Designing a nanobody against the tazA carrier domain

The target is the carrier domain of the non-reducing polyketide synthase tazA from Aspergillus terreus: SKVPGIVVEVLAELSGVEPDAIKMSTKLADIGIDSLVGMEMVHDLESKCECSLDMDEMAEVVTVNDVVQCVHKTL

The starting nanobody, numbered sequentially rather than by an antibody scheme, is: QLQLVESGGGLVQAGGSMRLSCAASRNVDDYFMGWHRQAPGKQRELVAKIDGGGQHYADSVKGRFTISRDNTKNTVYLQMNSLKVEDTAVYYCAARRLREREWYWGQGTQVTVSS

Computed backbone of the complex, before any changes:
Amino acid sequence: SKVPGIVVEVLAELSGVEPDAIKMSTKLADIGIDSLVGMEMVHDLESKCECSLDMDEMAEVVTVNDVVQCVHKTL
Amino acid sequence: QLQLVESGGGLVQAGGSMRLSCAASRNVDDYFMGWHRQAPGKQRELVAKIDGGGQHYADSVKGRFTISRDNTKNTVYLQMNSLKVEDTAVYYCAARRLREREWYWGQGTQVTVSS
């Protein structure tokens, strides 16, 4: 699956953190993804993955892996 | 083109305080601004950020560090109190405008905390 790579790429761009520092277990808050930046994340992921993410599920994500799982559910 | 210049780093004893400054070359009201640090042999990590929604701090610095900004001077500060040896790193000022993907980075300023 290409989804984990795409999620890491988007998060690195939005956070300014190196892709190598972003692991599936990394908490979004630890790389500065608050609700405002989270909206950018959703927009970018929907565009790159050509999907429509469930905002109720996205409101509950904590880790990078949670984001990956939310994207997988829509594919 | 946004340029960022850090200052204020140096050598400090554990338990001490230090203030870092980051001067921007132009108005940054609509940028989120932050400080990242890189210790020897480690990856660069977010320390603190400030934007229109408020401030965020890494768990390791909460209660000890304070980020602030003075938009009239296009400057962001990091007040570092109760410094520990593990705070030793190069500290980088960083900025990104909301909805843009380009990051601007300063050259970094060394902070060394001795025991």
């Amino acid at each position: 699956s290409k989804v984990p790579g795409i999620v890491v790429e988007v998060l690195a761009e939005l956070s300014g953190v190196e892709p190598d520092a972003i692991k599936m277990s990394t908490k979004l808050a630890d790389i500065g993804i608050d609700s405002l930046v989270g909206m950018e994340m959703v927009h970018d992921l929907e565009s790159k993955c050509e999907c429509s993410l469930d905002m109720d599920e996205m409101a509950e994500v904590v880790t990078v892996n949670d984001v990956v799982q939310c994207v997988h559910k829509t594919l | 083109q946004l340029q960022l210049v850090e200052s204020g780093g140096g050598l400090v004893q554990a338990g001490g305080s230090m203030r870092l400054s980051c001067a921007a070359s132009r108005n940054v009201d609509d940028y989120f601004m932050g400080w990242h640090r890189q210790a020897p042999g480690k990856q660069r990590e977010l320390v603190a950020k400030i934007d229109g929604g408020g401030q965020h701090y890494a768990d390791s610095v909460k209660g000890r560090f304070t980020i602030s900004r003075d938009n009239t001077k296009n400057t962001v500060y990091l007040q570092m109190n109760s410094l520990k040896v593990e705070d030793t790193a190069v500290y980088y000022c960083a900025a990104r405008r909301l909805r843009e993907r380009e990051w601007y980075w300063g050259q970094g300023t060394q902070v060394t905390v001795s025991s």

Every structure and effect described here comes from computational prediction, and none is measured.

Step 1. Arginine 101 to tryptophan, in the binder's CDR3, gives a weaker binder than the start by the model's reckoning. Arg101 forms a salt bridge with Asp44 on a target helix, which tryptophan cannot do. Losing that pairing may be the cost, although the variant's placement is too uncertain to tell.

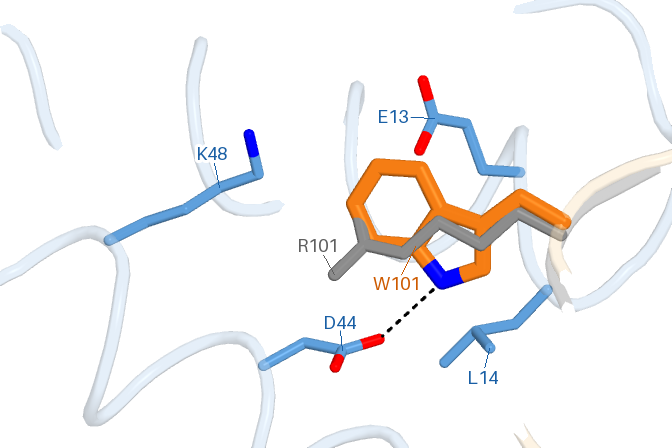
Arginine 101 (gray) to tryptophan (orange), with target Glu13, Leu14, Asp44 and Lys48 (blue). Only one of the repeated predictions is pictured each time, with dashes for its possible hydrogen bonds; the discussion ignores those that don't recur across predictions.

Step 2. Change arginine 99 to lysine, also in CDR3, and predicted binding ends up about the same, so the start remains the running best. Both residues hydrogen-bond to target Glu40 through their backbone, which may explain why the two side chains are interchangeable.

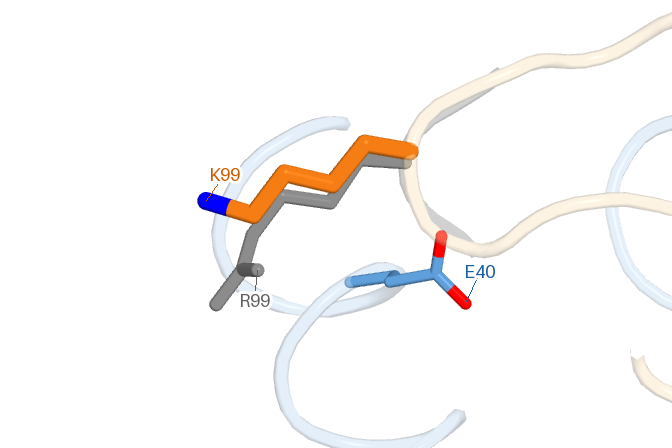
Arginine 99 to lysine, with target Glu40.

Step 3. Grafting the CDR2 substitution histidine 56 to asparagine onto the running best improves its predicted grip, and the change is carried forward. His56 rests against target Ala29 and hydrogen-bonds to its backbone, whereas Asn56 lies against target Gly32. Elsewhere, binder Phe32 gains contact with target Glu40, so the smaller side chain may let the nanobody settle differently.

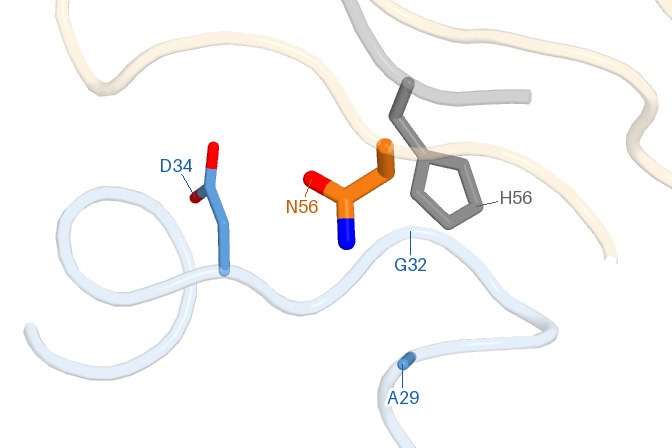
Histidine 56 to asparagine, with target Ala29, Gly32 and Asp34.

Step 4. If arginine 99 is changed to glycine, the nanobody is expected to bind more strongly, and this becomes the running best. The backbone hydrogen bond to target Glu40 survives, while binder Phe32 loses its packing against target Leu36. Glycine's flexibility may let CDR3 make that bond with less strain.

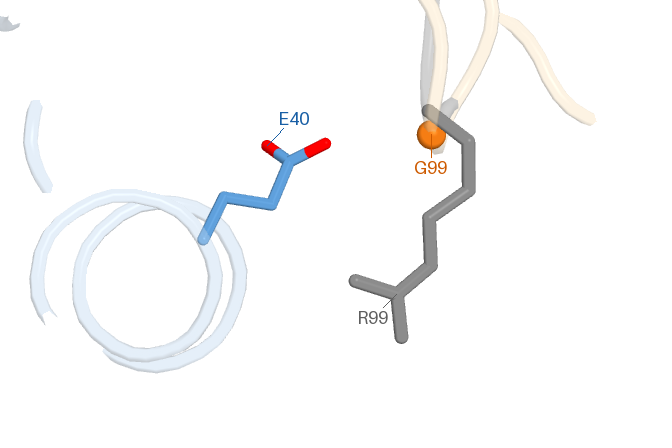
Arginine 99 to glycine, with target Glu40.

Step 5. The glycine 99 to isoleucine variant is computed to be a far weaker binder than the running best. The backbone hydrogen bond to target Glu40 gives way to a glancing contact. Isoleucine branches close to the main chain and probably hinders the loop shape that the bond requires.

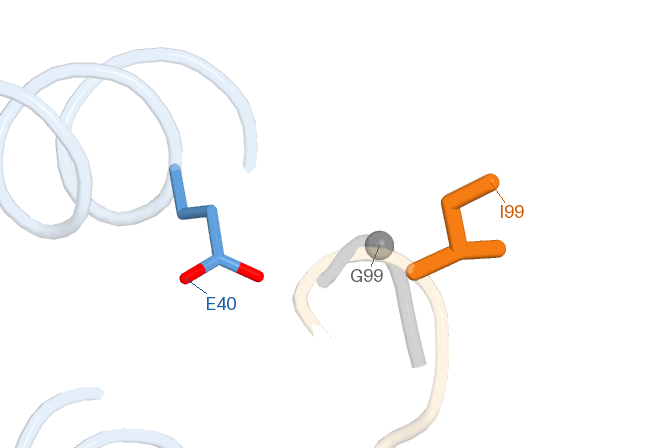
Glycine 99 to isoleucine, with target Glu40.

Step 6. Switch arginine 101 to histidine and the nanobody is predicted to bind much like the running best, which keeps arginine. Arg101 now lies against target Leu14 and forms salt bridges with Glu40 and Asp44. Histidine instead hydrogen-bonds to Asp44, and binder Phe32 regains contact with target Leu36, which together may compensate.

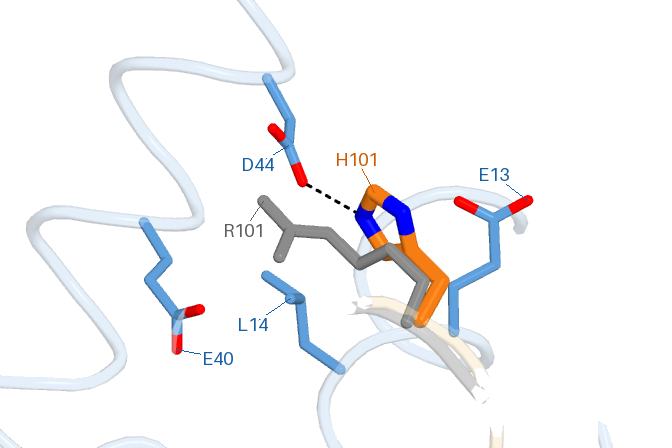
Arginine 101 to histidine, with target Glu13, Leu14, Glu40 and Asp44.

Step 7. Changing leucine 98 to serine in CDR3 loosens the modelled grip. In this comparison both residues only graze target Glu40, so the contacts do not explain the loss.

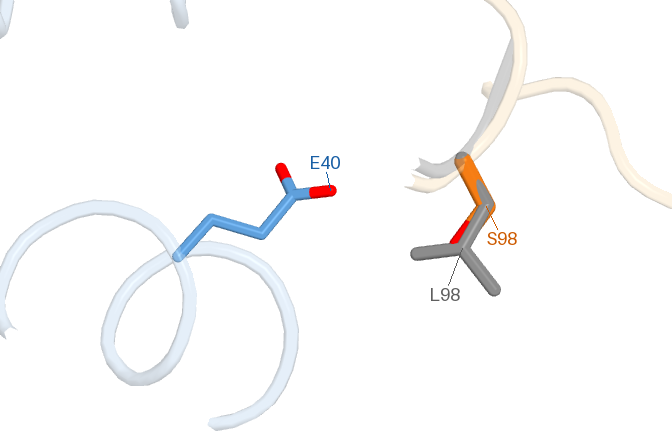
Leucine 98 to serine, with target Glu40.

Step 8. If phenylalanine 32 is changed to isoleucine in CDR1, the nanobody is predicted to bind more strongly, and the substitution joins the running best. Phe32 presses against Val37 and Glu40 on a target helix, while Ile32 just brushes them. Binder Arg101 also gains contact with target Glu13, suggesting that a smaller hydrophobic side chain leaves CDR3 room to seat itself.

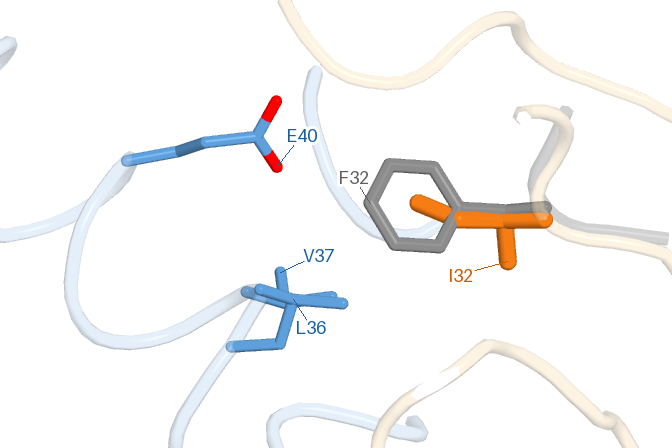
Phenylalanine 32 to isoleucine, with target Leu36, Val37 and Glu40.

Step 9. Arginine 101 to phenylalanine makes a weaker binder by the model's reckoning. The salt bridges to target Glu40 and Asp44 disappear, and the ring only skims Glu13 and Asp44. Binder Asp51 gains contact with target Leu36, but binder Gln43 loses its hydrogen bond to target Asp20, and binder Asn56 its packing on target Gly32. A nonpolar ring seems poorly suited to these acidic neighbors.

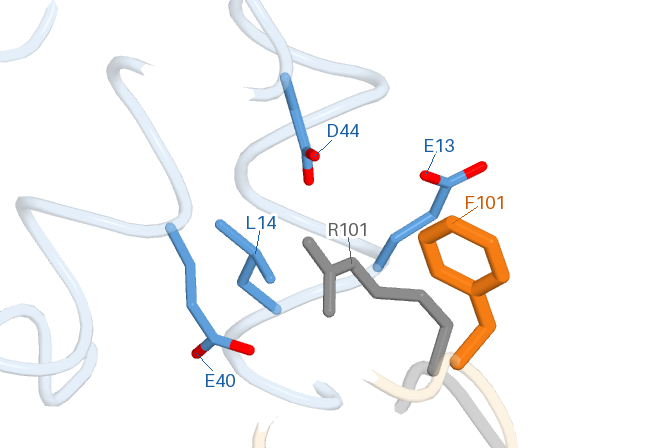
Arginine 101 to phenylalanine, with target Glu13, Leu14, Glu40 and Asp44.

Step 10. Change glycine 52 to serine in CDR2 and computed binding ends up about level, so glycine stays. Either residue scarcely reaches target Leu36, and the added hydroxyl finds no partner on the target.

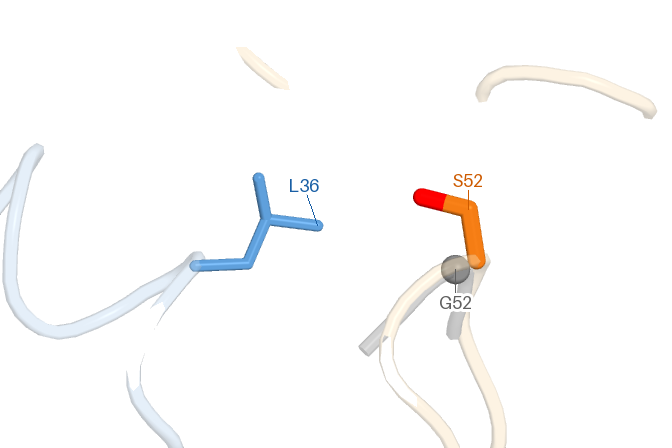
Glycine 52 to serine, with target Leu36.

Step 11. Grafting glutamine 55 to threonine onto the running best leaves its predicted grip essentially unchanged, and the substitution is not kept. This CDR2 position makes no consistent target contact with either side chain, which probably explains the tolerance.

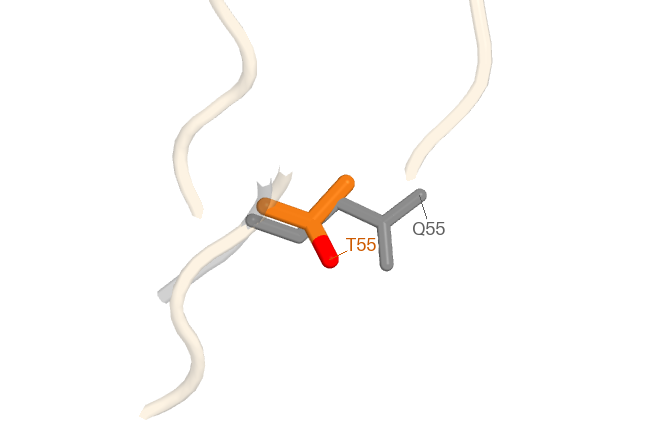
Glutamine 55 to threonine, with no target residue near enough to draw.

Step 12. If glycine 99 is changed to tyrosine, the nanobody is expected to bind less strongly. Tyr99 keeps the backbone hydrogen bond to target Glu40 and adds packing against it, so contacts alone do not account for the drop. Glycine outranks every alternative tried here, suggesting that backbone freedom matters more than added surface.

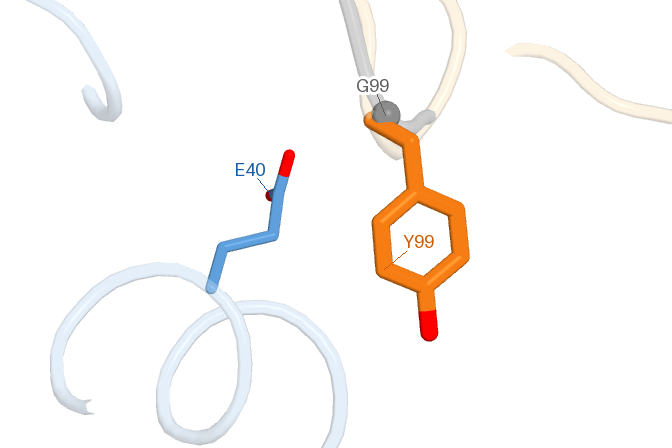
Glycine 99 to tyrosine, with target Glu40.

Step 13. The isoleucine 32 to lysine variant is modelled as a far weaker binder. Ile32 lightly touches target Val37 and Glu40, but the lysine variant has no reliable placement to compare. A long, charged side chain may fit badly beside hydrophobic Val37, even with an acid nearby.

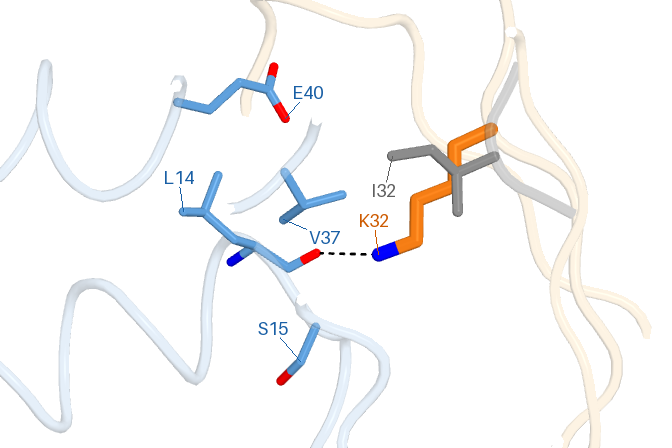
Isoleucine 32 to lysine, with target Leu14, Ser15, Val37 and Glu40.

Step 14. Switch tryptophan 103 to isoleucine in CDR3 and predicted binding ends up far weaker. Trp103 covers target Leu14, Ser15 and Gly16, where a helix runs into a loop, and hydrogen-bonds to the backbone of target Glu13. The variant's arrangement is uncertain, but isoleucine offers neither a broad ring nor a side-chain hydrogen-bond donor, and both are probably missed.

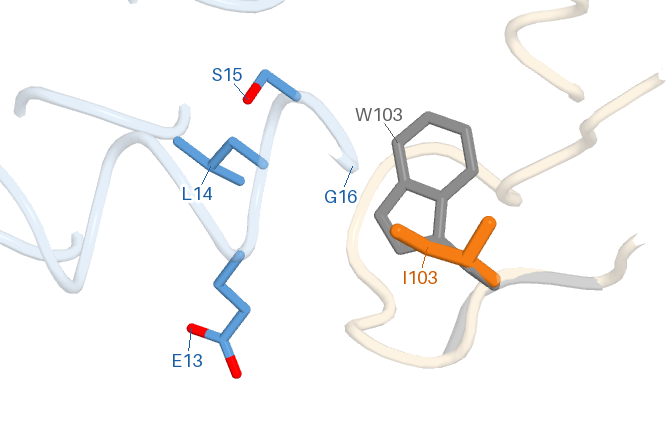
Tryptophan 103 to isoleucine, laid onto the earlier design's pose, with target Glu13, Leu14, Ser15 and Gly16.

Step 15. Changing isoleucine 32 to arginine greatly loosens the computed grip. Arg32 grazes target Leu14, Ser15 and Gly32 instead of Val37 and Glu40. Binder Arg44 and Lys49 lose their hydrogen bonds to the target backbone at Gly16 and Gly32, respectively, and binder Leu98 loses its packing against target Glu40. Alongside the lysine result, this suggests that a long, positive side chain here unsettles the interface.

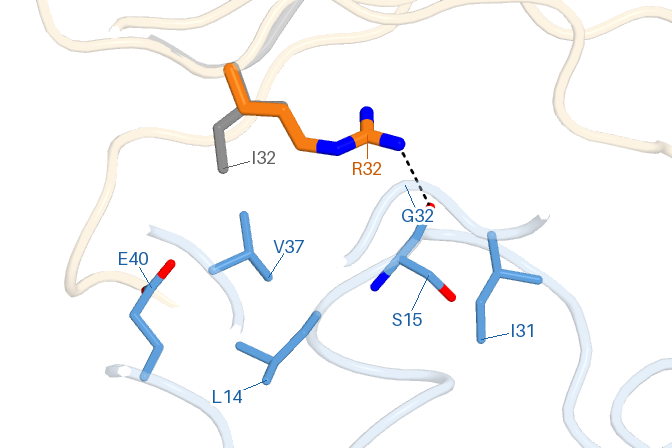
Isoleucine 32 to arginine, with target Leu14, Ser15, Ile31, Gly32, Val37 and Glu40.

Step 16. If glycine 54 is changed to asparagine in CDR2, the nanobody is predicted to bind less strongly. Both residues only brush target Asp34, yet binder Leu98 and Arg101 lose their packing against target Glu40 and Glu13, respectively. The effect may be indirect, through a change in loop shape.

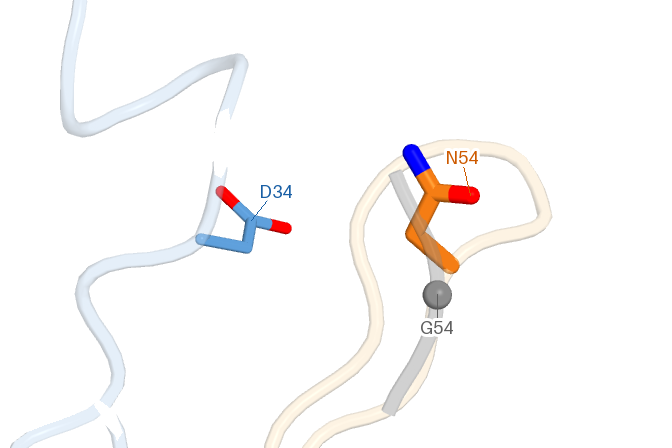
Glycine 54 to asparagine, with target Asp34.

Step 17. Asparagine 56 to tyrosine gives about as good a binder by the model's reckoning, so asparagine stays. In the running best, Asn56 rests on target Gly32 and hydrogen-bonds to the target backbone at Ala29. Tyr56 spreads across target Ala29, Asp30 and Gly32 and bonds to the Asp30 backbone instead, apparently an even trade.

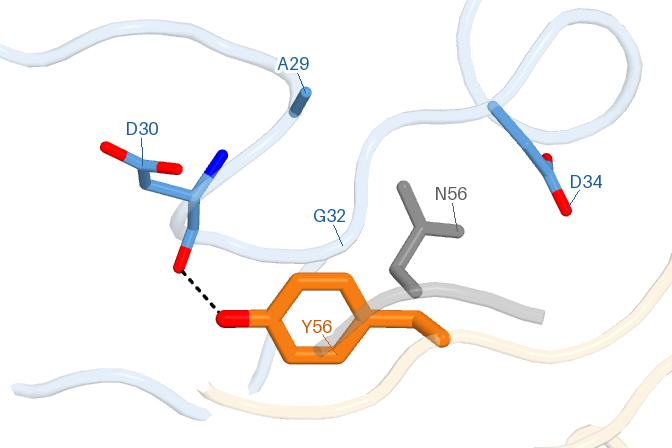
Asparagine 56 to tyrosine, with target Ala29, Asp30, Gly32 and Asp34.

Step 18. Change arginine 101 to asparagine and the nanobody ends up a weaker predicted binder. Packing against target Glu13 and Leu14 and salt bridges to Glu40 and Asp44 dwindle to a faint touch on Glu13. Polarity alone seems insufficient when the side chain cannot reach Asp44, as arginine and histidine do.

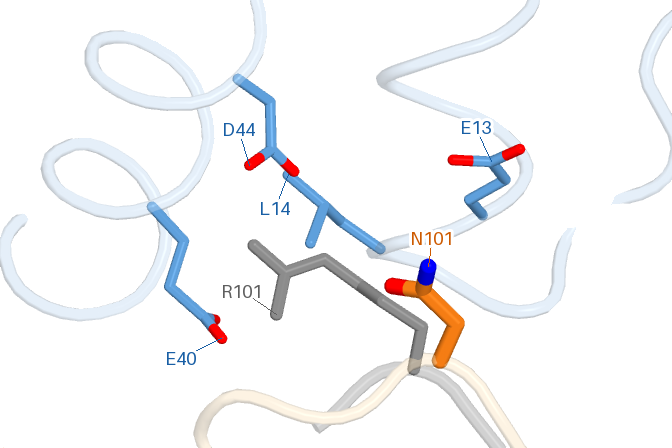
Arginine 101 to asparagine, with target Glu13, Leu14, Glu40 and Asp44.

Step 19. Grafting tryptophan 103 to tyrosine onto the running best loosens its modelled grip. Tyr103 still covers target Leu14, Ser15 and Gly16, but hydrogen-bonds to the backbone of Leu14 and Ser15 instead of Glu13. Binder Asn56 also loses its bond to target Ala29. Keeping an aromatic ring and a donor may explain why tyrosine costs less than isoleucine.

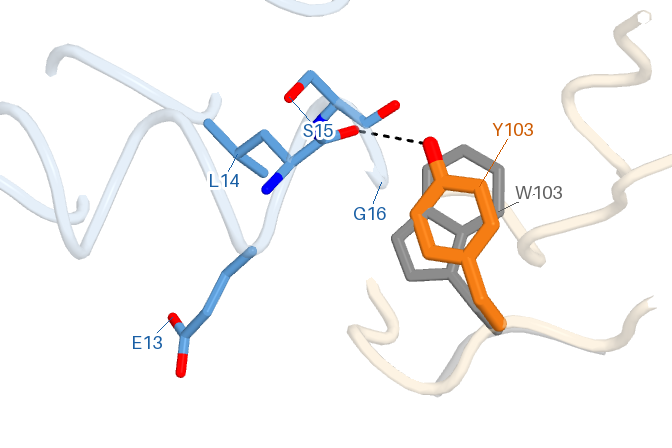
Tryptophan 103 to tyrosine, with target Glu13, Leu14, Ser15 and Gly16.

The best design overall combines histidine 56 to asparagine, arginine 99 to glycine and phenylalanine 32 to isoleucine. It ranks far above the start, and its interface is predicted with moderate confidence. Its sequence is: QLQLVESGGGLVQAGGSMRLSCAASRNVDDYIMGWHRQAPGKQRELVAKIDGGGQNYADSVKGRFTISRDNTKNTVYLQMNSLKVEDTAVYYCAARRLGEREWYWGQGTQVTVSS

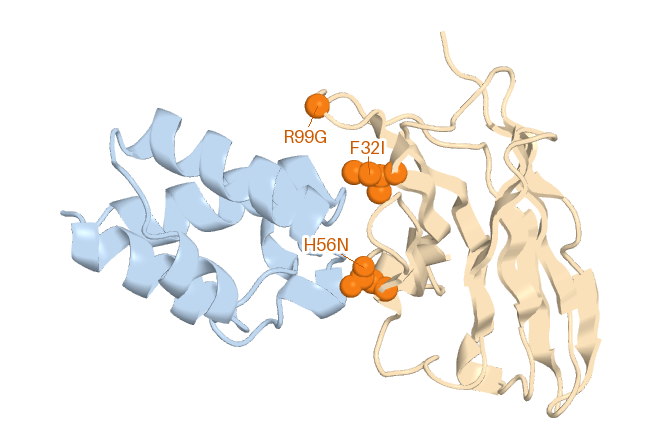
The final complex, with the target pale blue, the binder pale orange and side chains that differ from the start as orange spheres.

The predictions favor a binder that meets this acidic surface with positive side chains and hydrogen bonds to exposed backbone. In CDR3, they prefer tryptophan at 103 over target residues 13 to 16, arginine or histidine at 101 to reach target Asp44, glycine at 99 bonding to target Glu40, and leucine over serine at 98. Binder Arg44, Lys49 and Arg96 form salt bridges with target Glu18, Asp34 and Glu40, respectively, although no substitution tests them.

Elsewhere on the binder, the predictions favor hydrophobic isoleucine at 32, glycine at 54, and asparagine or tyrosine at 56, while 52 and 55 tolerate the modest changes tried. They weigh most heavily against lysine or arginine at 32 and isoleucine at 99 or 103, and they also disfavor side chains at 101 that give up the polar link to target Asp44.